Side-chain swaps in a nanobody against a DUF4898 protein

The starting design is a 126-residue nanobody set against a DUF4898 domain-containing protein from Acidianus sulfidivorans. Every structure and binding effect here is computed, not measured.

Target sequence: MGKSINRSDDLLMSNKESSIIEALEIAGNYIVCERKRVIPLSMISDYEKFFRFIISKNTTKIHLVIPMSMTADSSKIKNIIESIIPYAEVRVYVSDKIRENIILCSDFS

Starting nanobody: QVQLVESGGGPVEAGGSLRLSCAASGRTSSIYAMAWFRQAPGKEREFLSVLFWSSGRTSIADSVKGRFTMSRDPAKITVYLQMNGLKPEDTAVYYCAADTGSGGLFNADGDDSFDWGQGTQVTVSS

In silico complex, binder last:
């Protein structure tokens, strides 16, 4: 009974939890950096304002993971970040495992 | 480790269509994603589209959205790029790439670690 009656609710909760867990696993498994942040897409309405706010000037490396829904923006986002930290290493990756978040991985001087 | 052969390029009039194919052979079980890029003379390589192999999901660059579509035939381990409404600006060498790395993350700028095809020329006349 606990398996069948709440399956749709469990699947909804499991999908939401699984998406967050997958984002954290990606951050832990595939990206090496000093600070890893999982950031909801709902916090991002203007890429330039957002990244200027969140990226500190002493940043030496940004590895960013975006969901497939943002793939068209990958070059624009990279250009914005490079304008903020022109001497840092900047990489933008696409993942098919995250949906409502980005992963921002940073090293600092 | 993966050999890629592109085909289907050639001359085409503006407004026309082409379908490019990229057949993969070798260690194809290691393919995480397949992608299309293009490079026009004197320009940097441009990402066009990616297909993630396990899910079959695709994503496409804004510059060609609505005109280009990526698809696959999993039985033939082949991906396609359907190109409609072609413009002279689409003239380039088109490259297929396979990401066989352990990363699980697709680098949209391209990566030397991808297996790359030799490219197929598309020339769009006005």
């Amino acid at each position: 009974m606990g398996k069948s009656i709440n399956r749709s609710d469990d699947l909804l909760m499991s999908n939401k939890e699984s998406s967050i867990i997958e984002a954290l696993e990606i951050a832990g498994n595939y990206i090496v950096c000093e600070r890893k942040r999982v950031i909801p897409l709902s916090m991002i309405s203007d890429y330039e304002k957002f990244f200027r706010f969140i990226i500190s000037k002493n940043t030496t490396k940004i590895h960013l993971v975006i969901p497939m829904s943002m793939t068209a923006d990958s070059s624009k986002i990279k250009n914005i970040i490079e304008s903020i930290i022109p001497y840092a290493e900047v990489r933008v990756y696409v993942s098919d495992k995250i949906r409502e978040n980005i992963i921002l991985c940073s090293d600092f001087s | 480790q993966v050999q890629l052969v592109e085909s289907g390029g050639g001359p085409v009039e503006a407004g026309g269509s082409l379908r490019l194919s990229c057949a993969a052979s070798g260690r194809t079980s290691s393919i995480y994603a397949m992608a299309w890029f293009r490079q026009a003379p004197g320009k940097e390589r441009e990402f066009l589209s990616v297909l993630f192999w396990s899910s079959g999901r695709t994503s496409i660059a804004d510059s060609v959205k609505g005109r280009f579509t990526m698809s696959r035939d999993p039985a033939k381990i082949t991906v396609y790029l359907q190109m409609n409404g072609l413009k002279p600006e689409d003239t380039a060498v088109y490259y297929c790439a396979a990401d066989t790395g352990s990363g699980g993350l697709f680098n949209a700028d391209g990566d030397d670690s991808f297996d790359w095809g030799q490219g197929t020329q598309v020339t769009v006349s006005s």

Numbering runs sequentially along each chain, rather than by an antibody scheme. The nanobody's CDR3 lies along a target strand, with F106 bonded backbone to backbone with target V94 and L105 among nearby hydrophobic residues. CDR2 covers target M68, T71 and D96, helped by Y32 of CDR1 and framework F47 and D62. Swaps are always in the nanobody, and each variant is built from and compared with the reference, the best design so far.

1. Problem: F106 in CDR3 shares a backbone hydrogen bond with target V94. What does F106L do? Solution: It is expected to reduce affinity, and no reliable binding mode emerges. Leucine could make the same bond, so the contacts leave this unexplained.

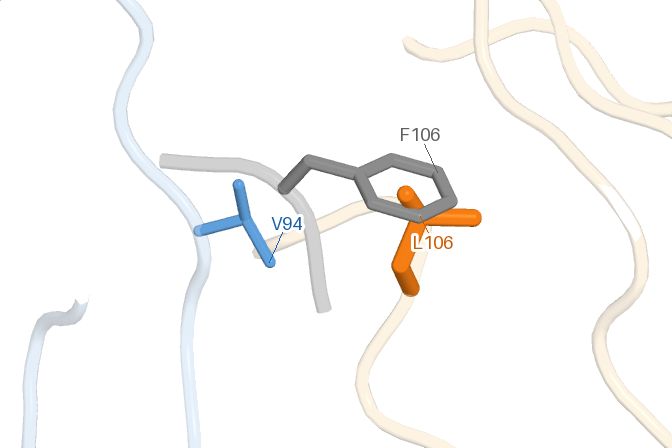
F106L is overlaid on the earlier pose beside target V94, with the old side chain gray, the new one orange and the target blue. Here and below, any dashes link polar atoms that lie close in one sampled model; the text follows the consensus of the predictions, so the two can differ.

2. Problem: F52 in CDR2 rests against target M68, V94 and D96, while S102 in CDR3 grazes target Y30. How does F52Y/S102D fare? Solution: Expected affinity falls, and the placement is uncertain. An added hydroxyl or charge may be hard to accommodate beside these largely nonpolar surfaces.

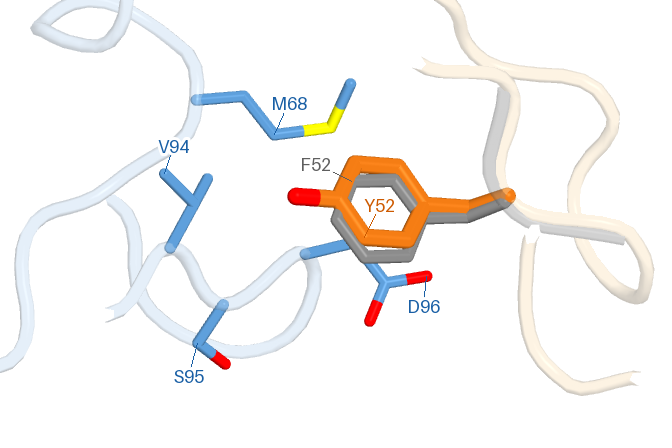
F52Y is overlaid on the earlier pose near target M68, V94, S95 and D96.

3. Problem: G104 in CDR3 brushes target Y30, and F106 pairs with target V94. What follows from G104N/F106P? Solution: The pair is expected to reduce affinity and yields no dependable pose. Proline lacks the backbone NH used in strand pairing, a plausible cause, though asparagine's part is unknown.

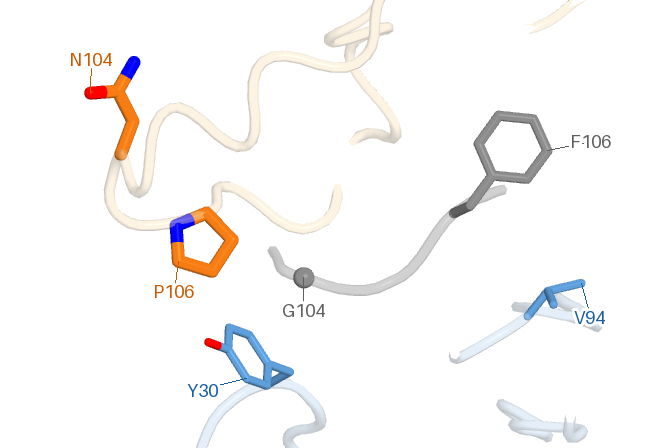
G104N/F106P is overlaid on the earlier pose near target Y30 and V94.

4. Problem: In CDR2, R57 meets target M68 near the like-charged target R99, T58 skims M68, and S59 hydrogen-bonds to target T71 and M68's backbone. What about R57V/T58I/S59N? Solution: Weaker binding is expected, with no trustworthy pose. Any relief of charge repulsion may be outweighed by disturbing serine's bonds.

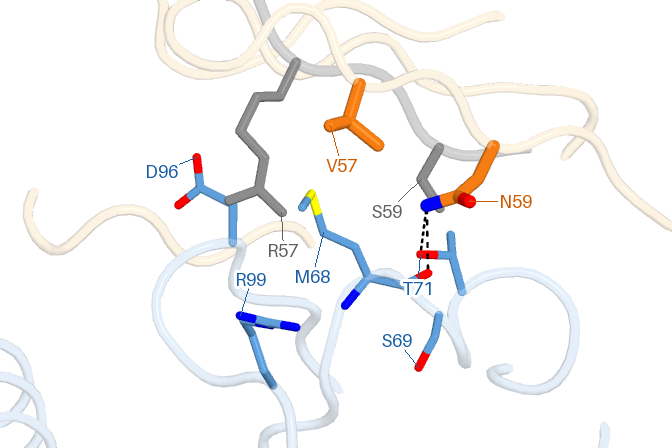
R57V and S59N appear with target M68, S69, T71, D96 and R99.

5. Problem: R57 lies on target M68, and L105 nestles among target I26, I31, V65 and Y93. What does R57A/L105Y do? Solution: It is expected to reduce affinity, leaving the binding mode unresolved. Alanine may give up packing, or tyrosine may fit leucine's pocket poorly.

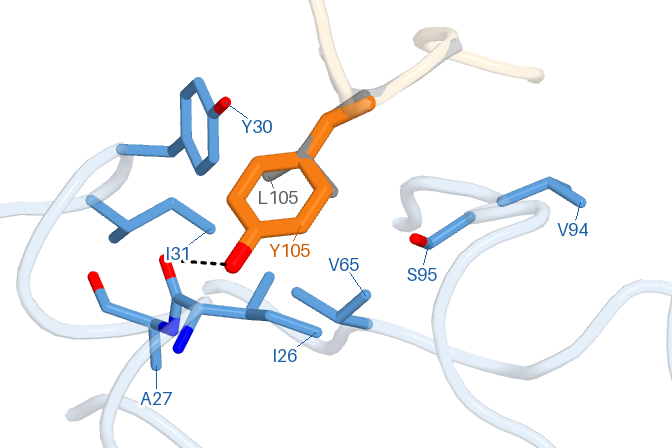
L105Y appears with target I26, A27, Y30, I31, V65, V94 and S95.

6. Problem: Y32 hydrogen-bonds to target D96, and G103 in CDR3 grazes target Y30. How does Y32K/G103Y compare? Solution: It is expected to enhance affinity greatly and becomes the reference. K32 has no lasting contact, while Y103 lies against target A23 and I26. F52 also gains target S95, and L105 gains target L24. Added burial could help, as could positive charge near an acidic patch, but neither swap is tested alone.

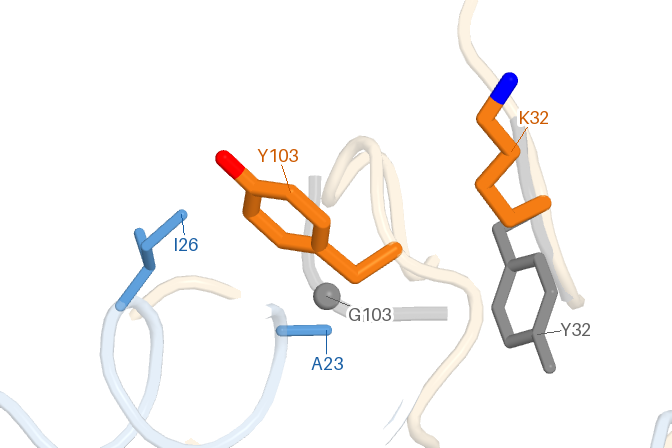
G103Y/Y32K is shown with target A23 and I26, the old binder overlaid on the new pose.

7. Problem: S54 in CDR2 skims target D96, Y103 covers target A23 and I26, and A108 in CDR3 brushes target S74 and V92. What follows from S54R/Y103G/A108L? Solution: Expected affinity rises, and all three swaps carry forward. L108 pairs its backbone with target V92 and settles against V92 and V94, the likeliest gain, since R54 holds no steady contact and G103 only grazes target Y30. S59 trades its bond to target M68 for packing, and L105 exchanges target L24 for I26. The tyrosine at 103 appears dispensable.

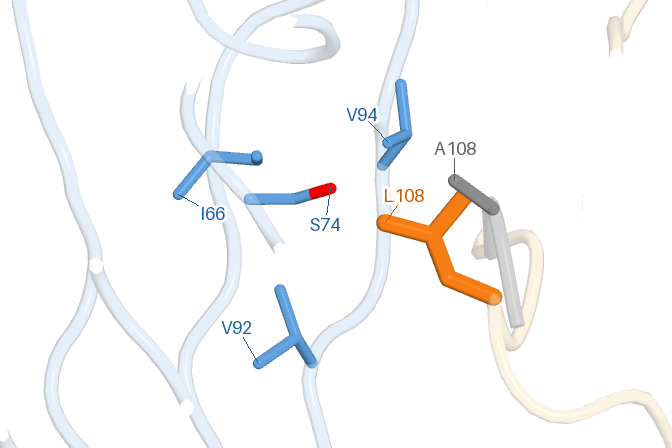
A108L appears with target I66, S74, V92 and V94.

8. Problem: L108 pairs with target V92 and covers V92 and V94. What does L108F do? Solution: It is expected to reduce affinity sharply. Phenylalanine keeps those contacts and adds target I66, T71 and S74, while S59 regains its bond to target M68. Broader contact need not mean better fit: the rigid ring may crowd the site.

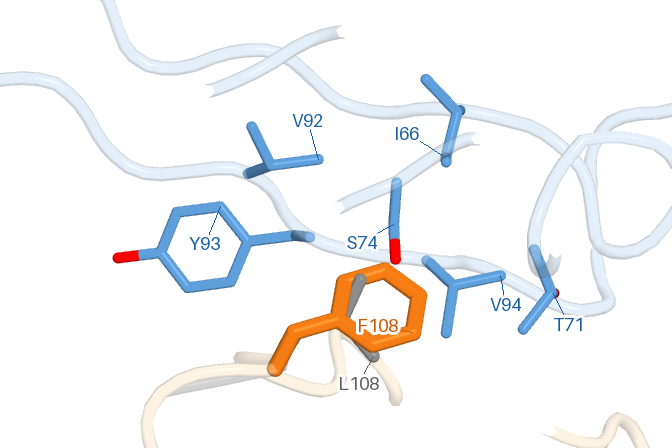
L108F appears with target I66, T71, S74, V92, Y93 and V94.

9. Problem: F52 spans target M68 and V94 to D96, S55 in CDR2 hydrogen-bonds to D96, and L108 covers target V92 and V94. What about F52N/S55N/L108Y? Solution: A large loss of affinity is expected, with no reliable placement. Losing the ring at 52 and adding one at 108 could both spoil the packing.

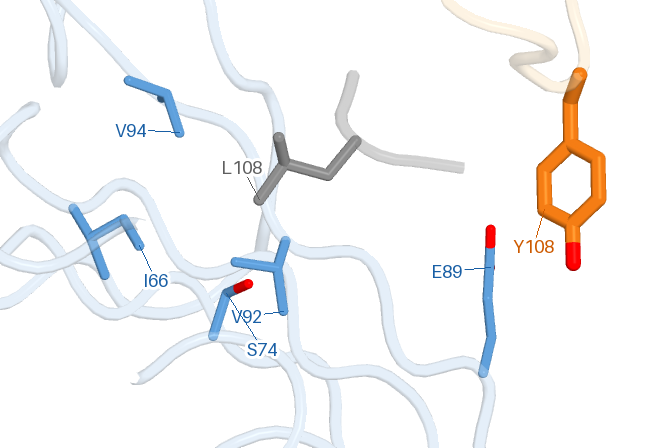
L108Y is overlaid on the earlier pose near target I66, S74, E89, V92 and V94.

10. Problem: F52 and S59 both meet target M68, S59 also bonds to target T71, and G103 brushes target Y30. How does F52Y/S59T/G103P fare? Solution: Binding is expected to be much weaker, and the pose is uncertain. Both F52Y variants fare poorly, though neither isolates it; threonine's methyl or proline's stiffness may also interfere.

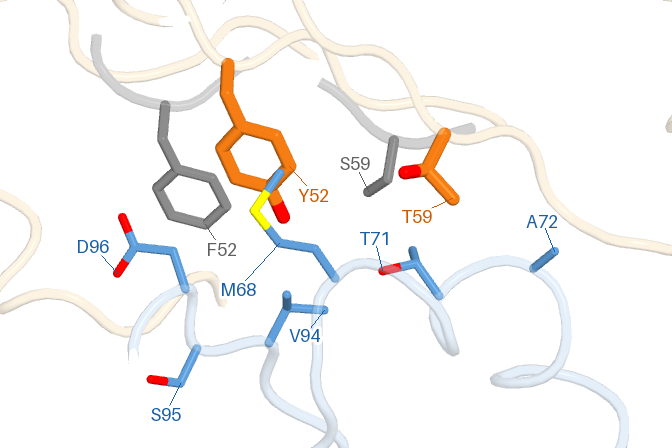
F52Y and S59T appear with target M68, T71, A72, V94, S95 and D96.

11. Problem: D109 in CDR3 forms a salt bridge with target K78. What follows from D109F? Solution: This swap is expected to reduce affinity substantially. The ring leans on target K78 and V92, and the nanobody shifts. Nonpolar contact apparently cannot replace the charge pair.

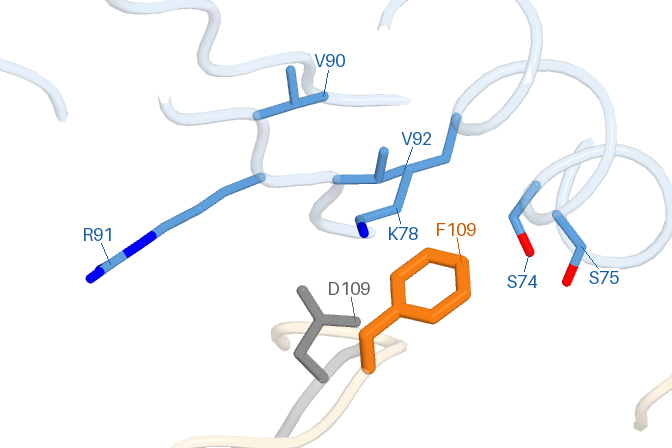
D109F appears with target S74, S75, K78, V90, R91 and V92.

12. Problem: G104 now lightly touches target V94 and S95. What does G104T do? Solution: It is expected to enhance affinity and joins the reference. T104 meets target I26 and Y30, and its backbone hydrogen-bonds to target S95. S102 gains contact with Y30, while L105 lets go of I26. A small branched side chain probably fills a gap and steadies the loop.

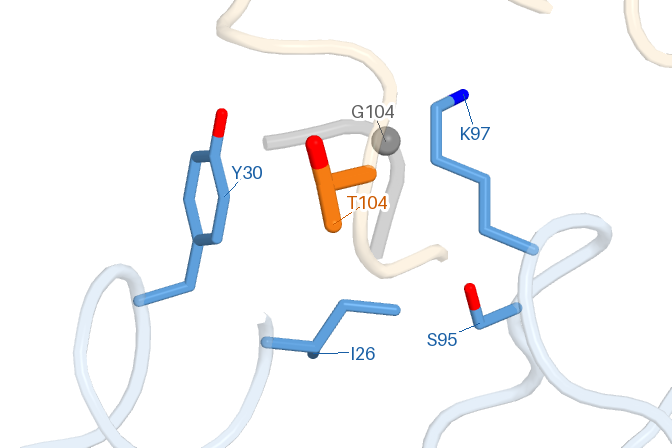
G104T appears with target I26, Y30, S95 and K97.

13. Problem: T104 engages target I26, Y30 and S95, L105 sits among target Y30, I31, V65 and Y93, and L108 covers target V92 and V94. What about T104G/L105Y/L108I? Solution: Expected affinity drops. G104 loses threonine's packing and bond, Y105 gains target I26 and S95 but leaves Y30, and I108 keeps its backbone pairing but trades target V94 for S74. Undoing G104T probably contributes; the other effects cannot be separated.

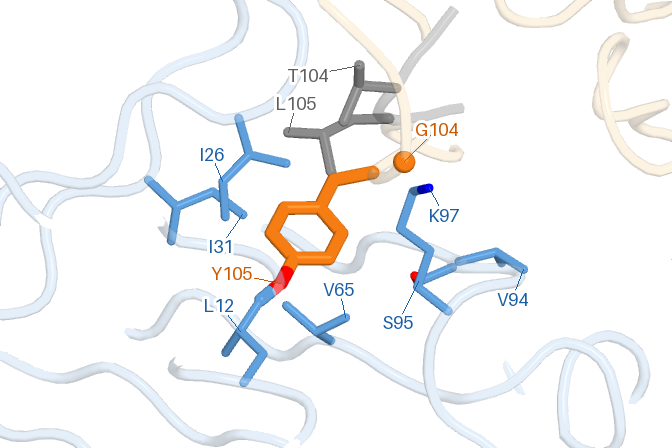
L105Y and T104G appear with target L12, I26, I31, V65, V94, S95 and K97.

14. Problem: R57 now rests on target M68 and bonds to target D96's backbone, L105 fills its pocket, and F106 pairs with target V94. How does R57Y/L105F/F106I compare? Solution: It is expected to reduce affinity markedly. Y57 loses the bond and only skims the target, F105 spreads onto target I26, A27 and S95, and I106 keeps the pairing. The lost arginine contacts or a crowded pocket may be responsible.

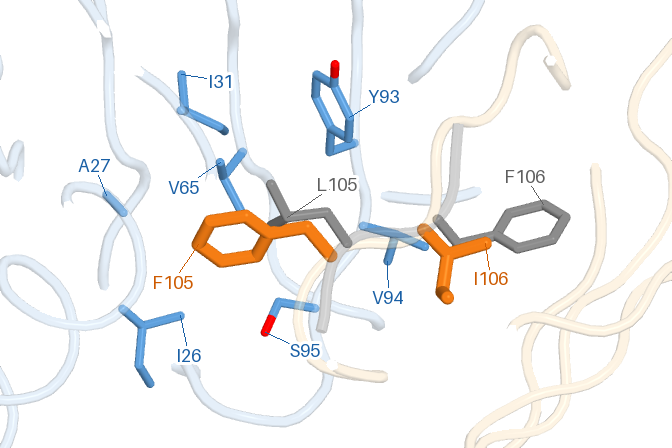
L105F and F106I appear with target I26, A27, I31, V65, Y93, V94 and S95.

15. Problem: L105 touches target Y30, I31, V65 and Y93. What follows from L105D? Solution: Expected affinity falls steeply. Aspartate retains only V65 and Y93, S102 and T104 both lose Y30, and T104 loses its bond to target S95. A charge in this hydrophobic pocket seems to unsettle the neighboring loop too.

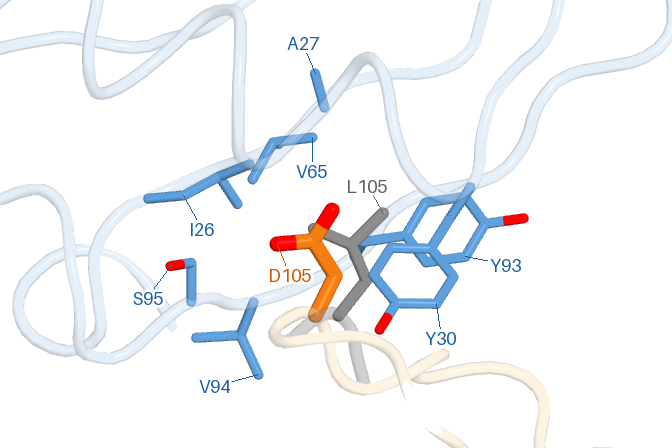
L105D appears with target I26, A27, Y30, V65, Y93, V94 and S95.

16. Problem: L108 offers backbone pairing with target V92 and side-chain contact with V92 and V94. What does L108A do? Solution: It is expected to reduce affinity greatly. The pairing survives but the packing goes, and added contacts of S59 with target M68 and D109 with target K78 do not compensate. With alanine and phenylalanine both inferior, leucine's size and shape appear to matter.

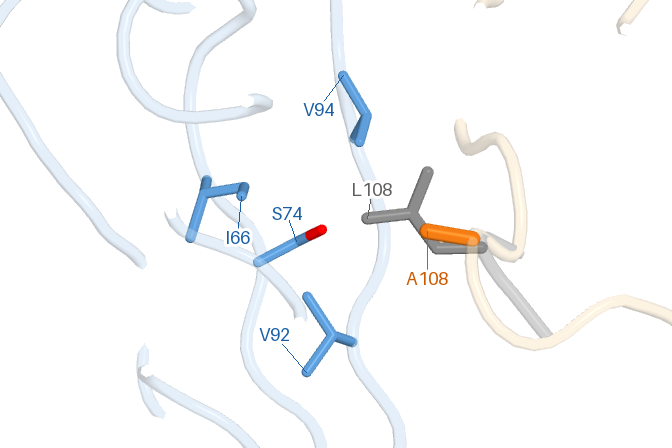
L108A appears with target I66, S74, V92 and V94.

17. Problem: S59 fits against target M68 and T71, N107 in CDR3 lies on target Y93, and L108 covers target V92 and V94. What about S59K/N107S/L108K? Solution: Far weaker binding is expected, without a dependable pose. Lysine may be too long at 59 and too polar at 108, while serine offers Y93 less surface.

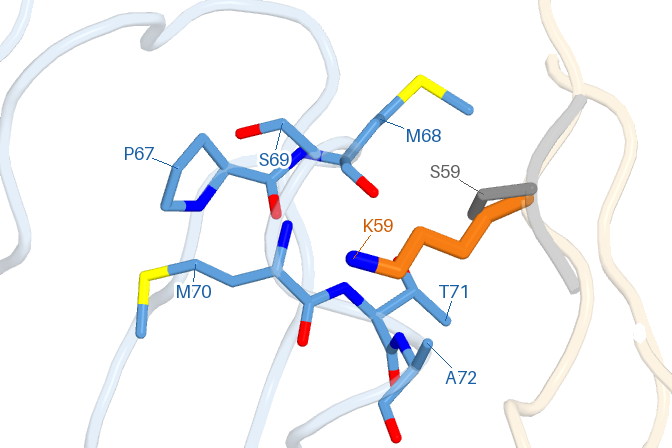
S59K is overlaid on the earlier pose near target P67, M68, S69, M70, T71 and A72.

18. Problem: F52 meets target M68, V94 and D96, and R57 touches M68 and bonds to D96's backbone. How does F52A/R57K fare? Solution: A steep decline in affinity is expected, and the binding mode is unresolved. Alanine probably leaves a cavity, and lysine may not reproduce arginine's bonding geometry.

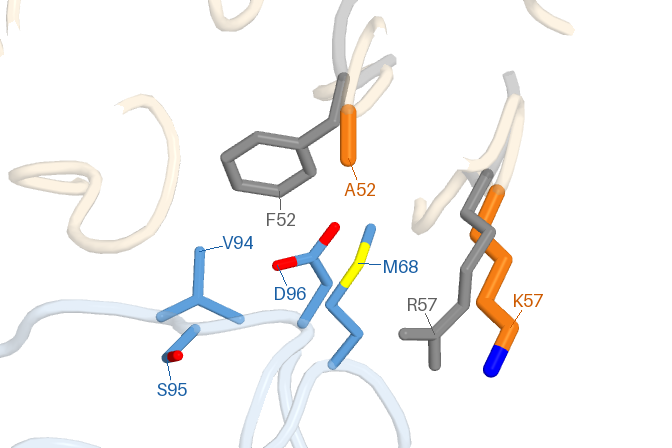
F52A/R57K appears with target M68, V94, S95 and D96.

19. Problem: V50 in CDR2 has no lasting target contact, while D109 pairs with target K78. What follows from V50E/D109W? Solution: The pair is expected to reduce affinity severely and gives no reliable placement. Removing the salt bridge is again a likely cause, though glutamate could also disturb the nanobody itself.

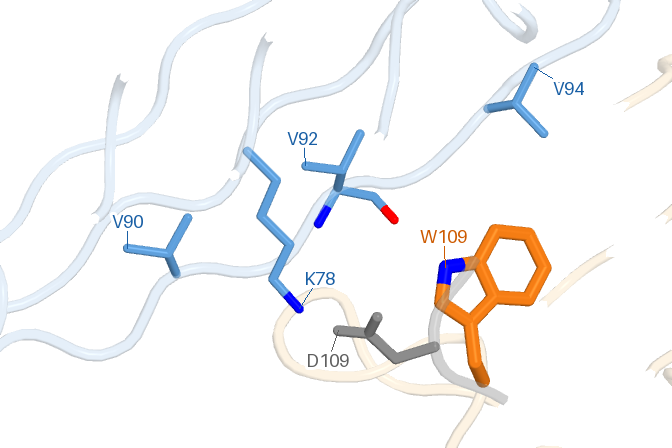
D109W is overlaid on the earlier pose near target K78, V90, V92 and V94.

The best design is variant 12, which differs from the start by Y32K/S54R/G104T/A108L. Its interface is modelled with confidence, and its expected affinity is far higher than that of the starting design.

Final nanobody: QVQLVESGGGPVEAGGSLRLSCAASGRTSSIKAMAWFRQAPGKEREFLSVLFWRSGRTSIADSVKGRFTMSRDPAKITVYLQMNGLKPEDTAVYYCAADTGSGTLFNLDGDDSFDWGQGTQVTVSS

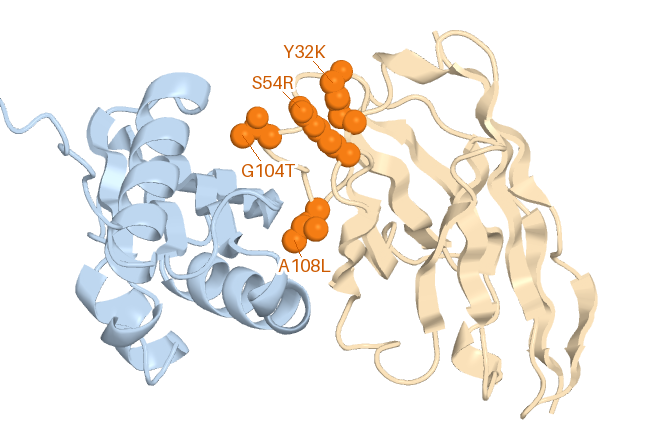
The final complex shows the target in pale blue, the nanobody in pale orange and the side chains changed from the start as orange spheres.

Against this target, the predictions favor a CDR3 that pairs its backbone with target V92 and V94 and supplies well-fitted side chains. They favor threonine at 104 beside target I26 and Y30, leucine at 105 in the hydrophobic pocket, phenylalanine at 106, leucine at 108 over target V92 and V94, and aspartate at 109 opposite target K78. Around target M68, T71 and D96, they support keeping the nanobody's aromatic F52, small hydrogen-bonding S55 and S59, and long R57, although these are only changed in combinations. K32 and R54 are retained without a demonstrated role. The changes to avoid, by these predictions, are a charge at 105, alanine or a ring at 108, and an aromatic in place of the salt bridge at 109. Rings at 105 and proline at 106 are also suspect.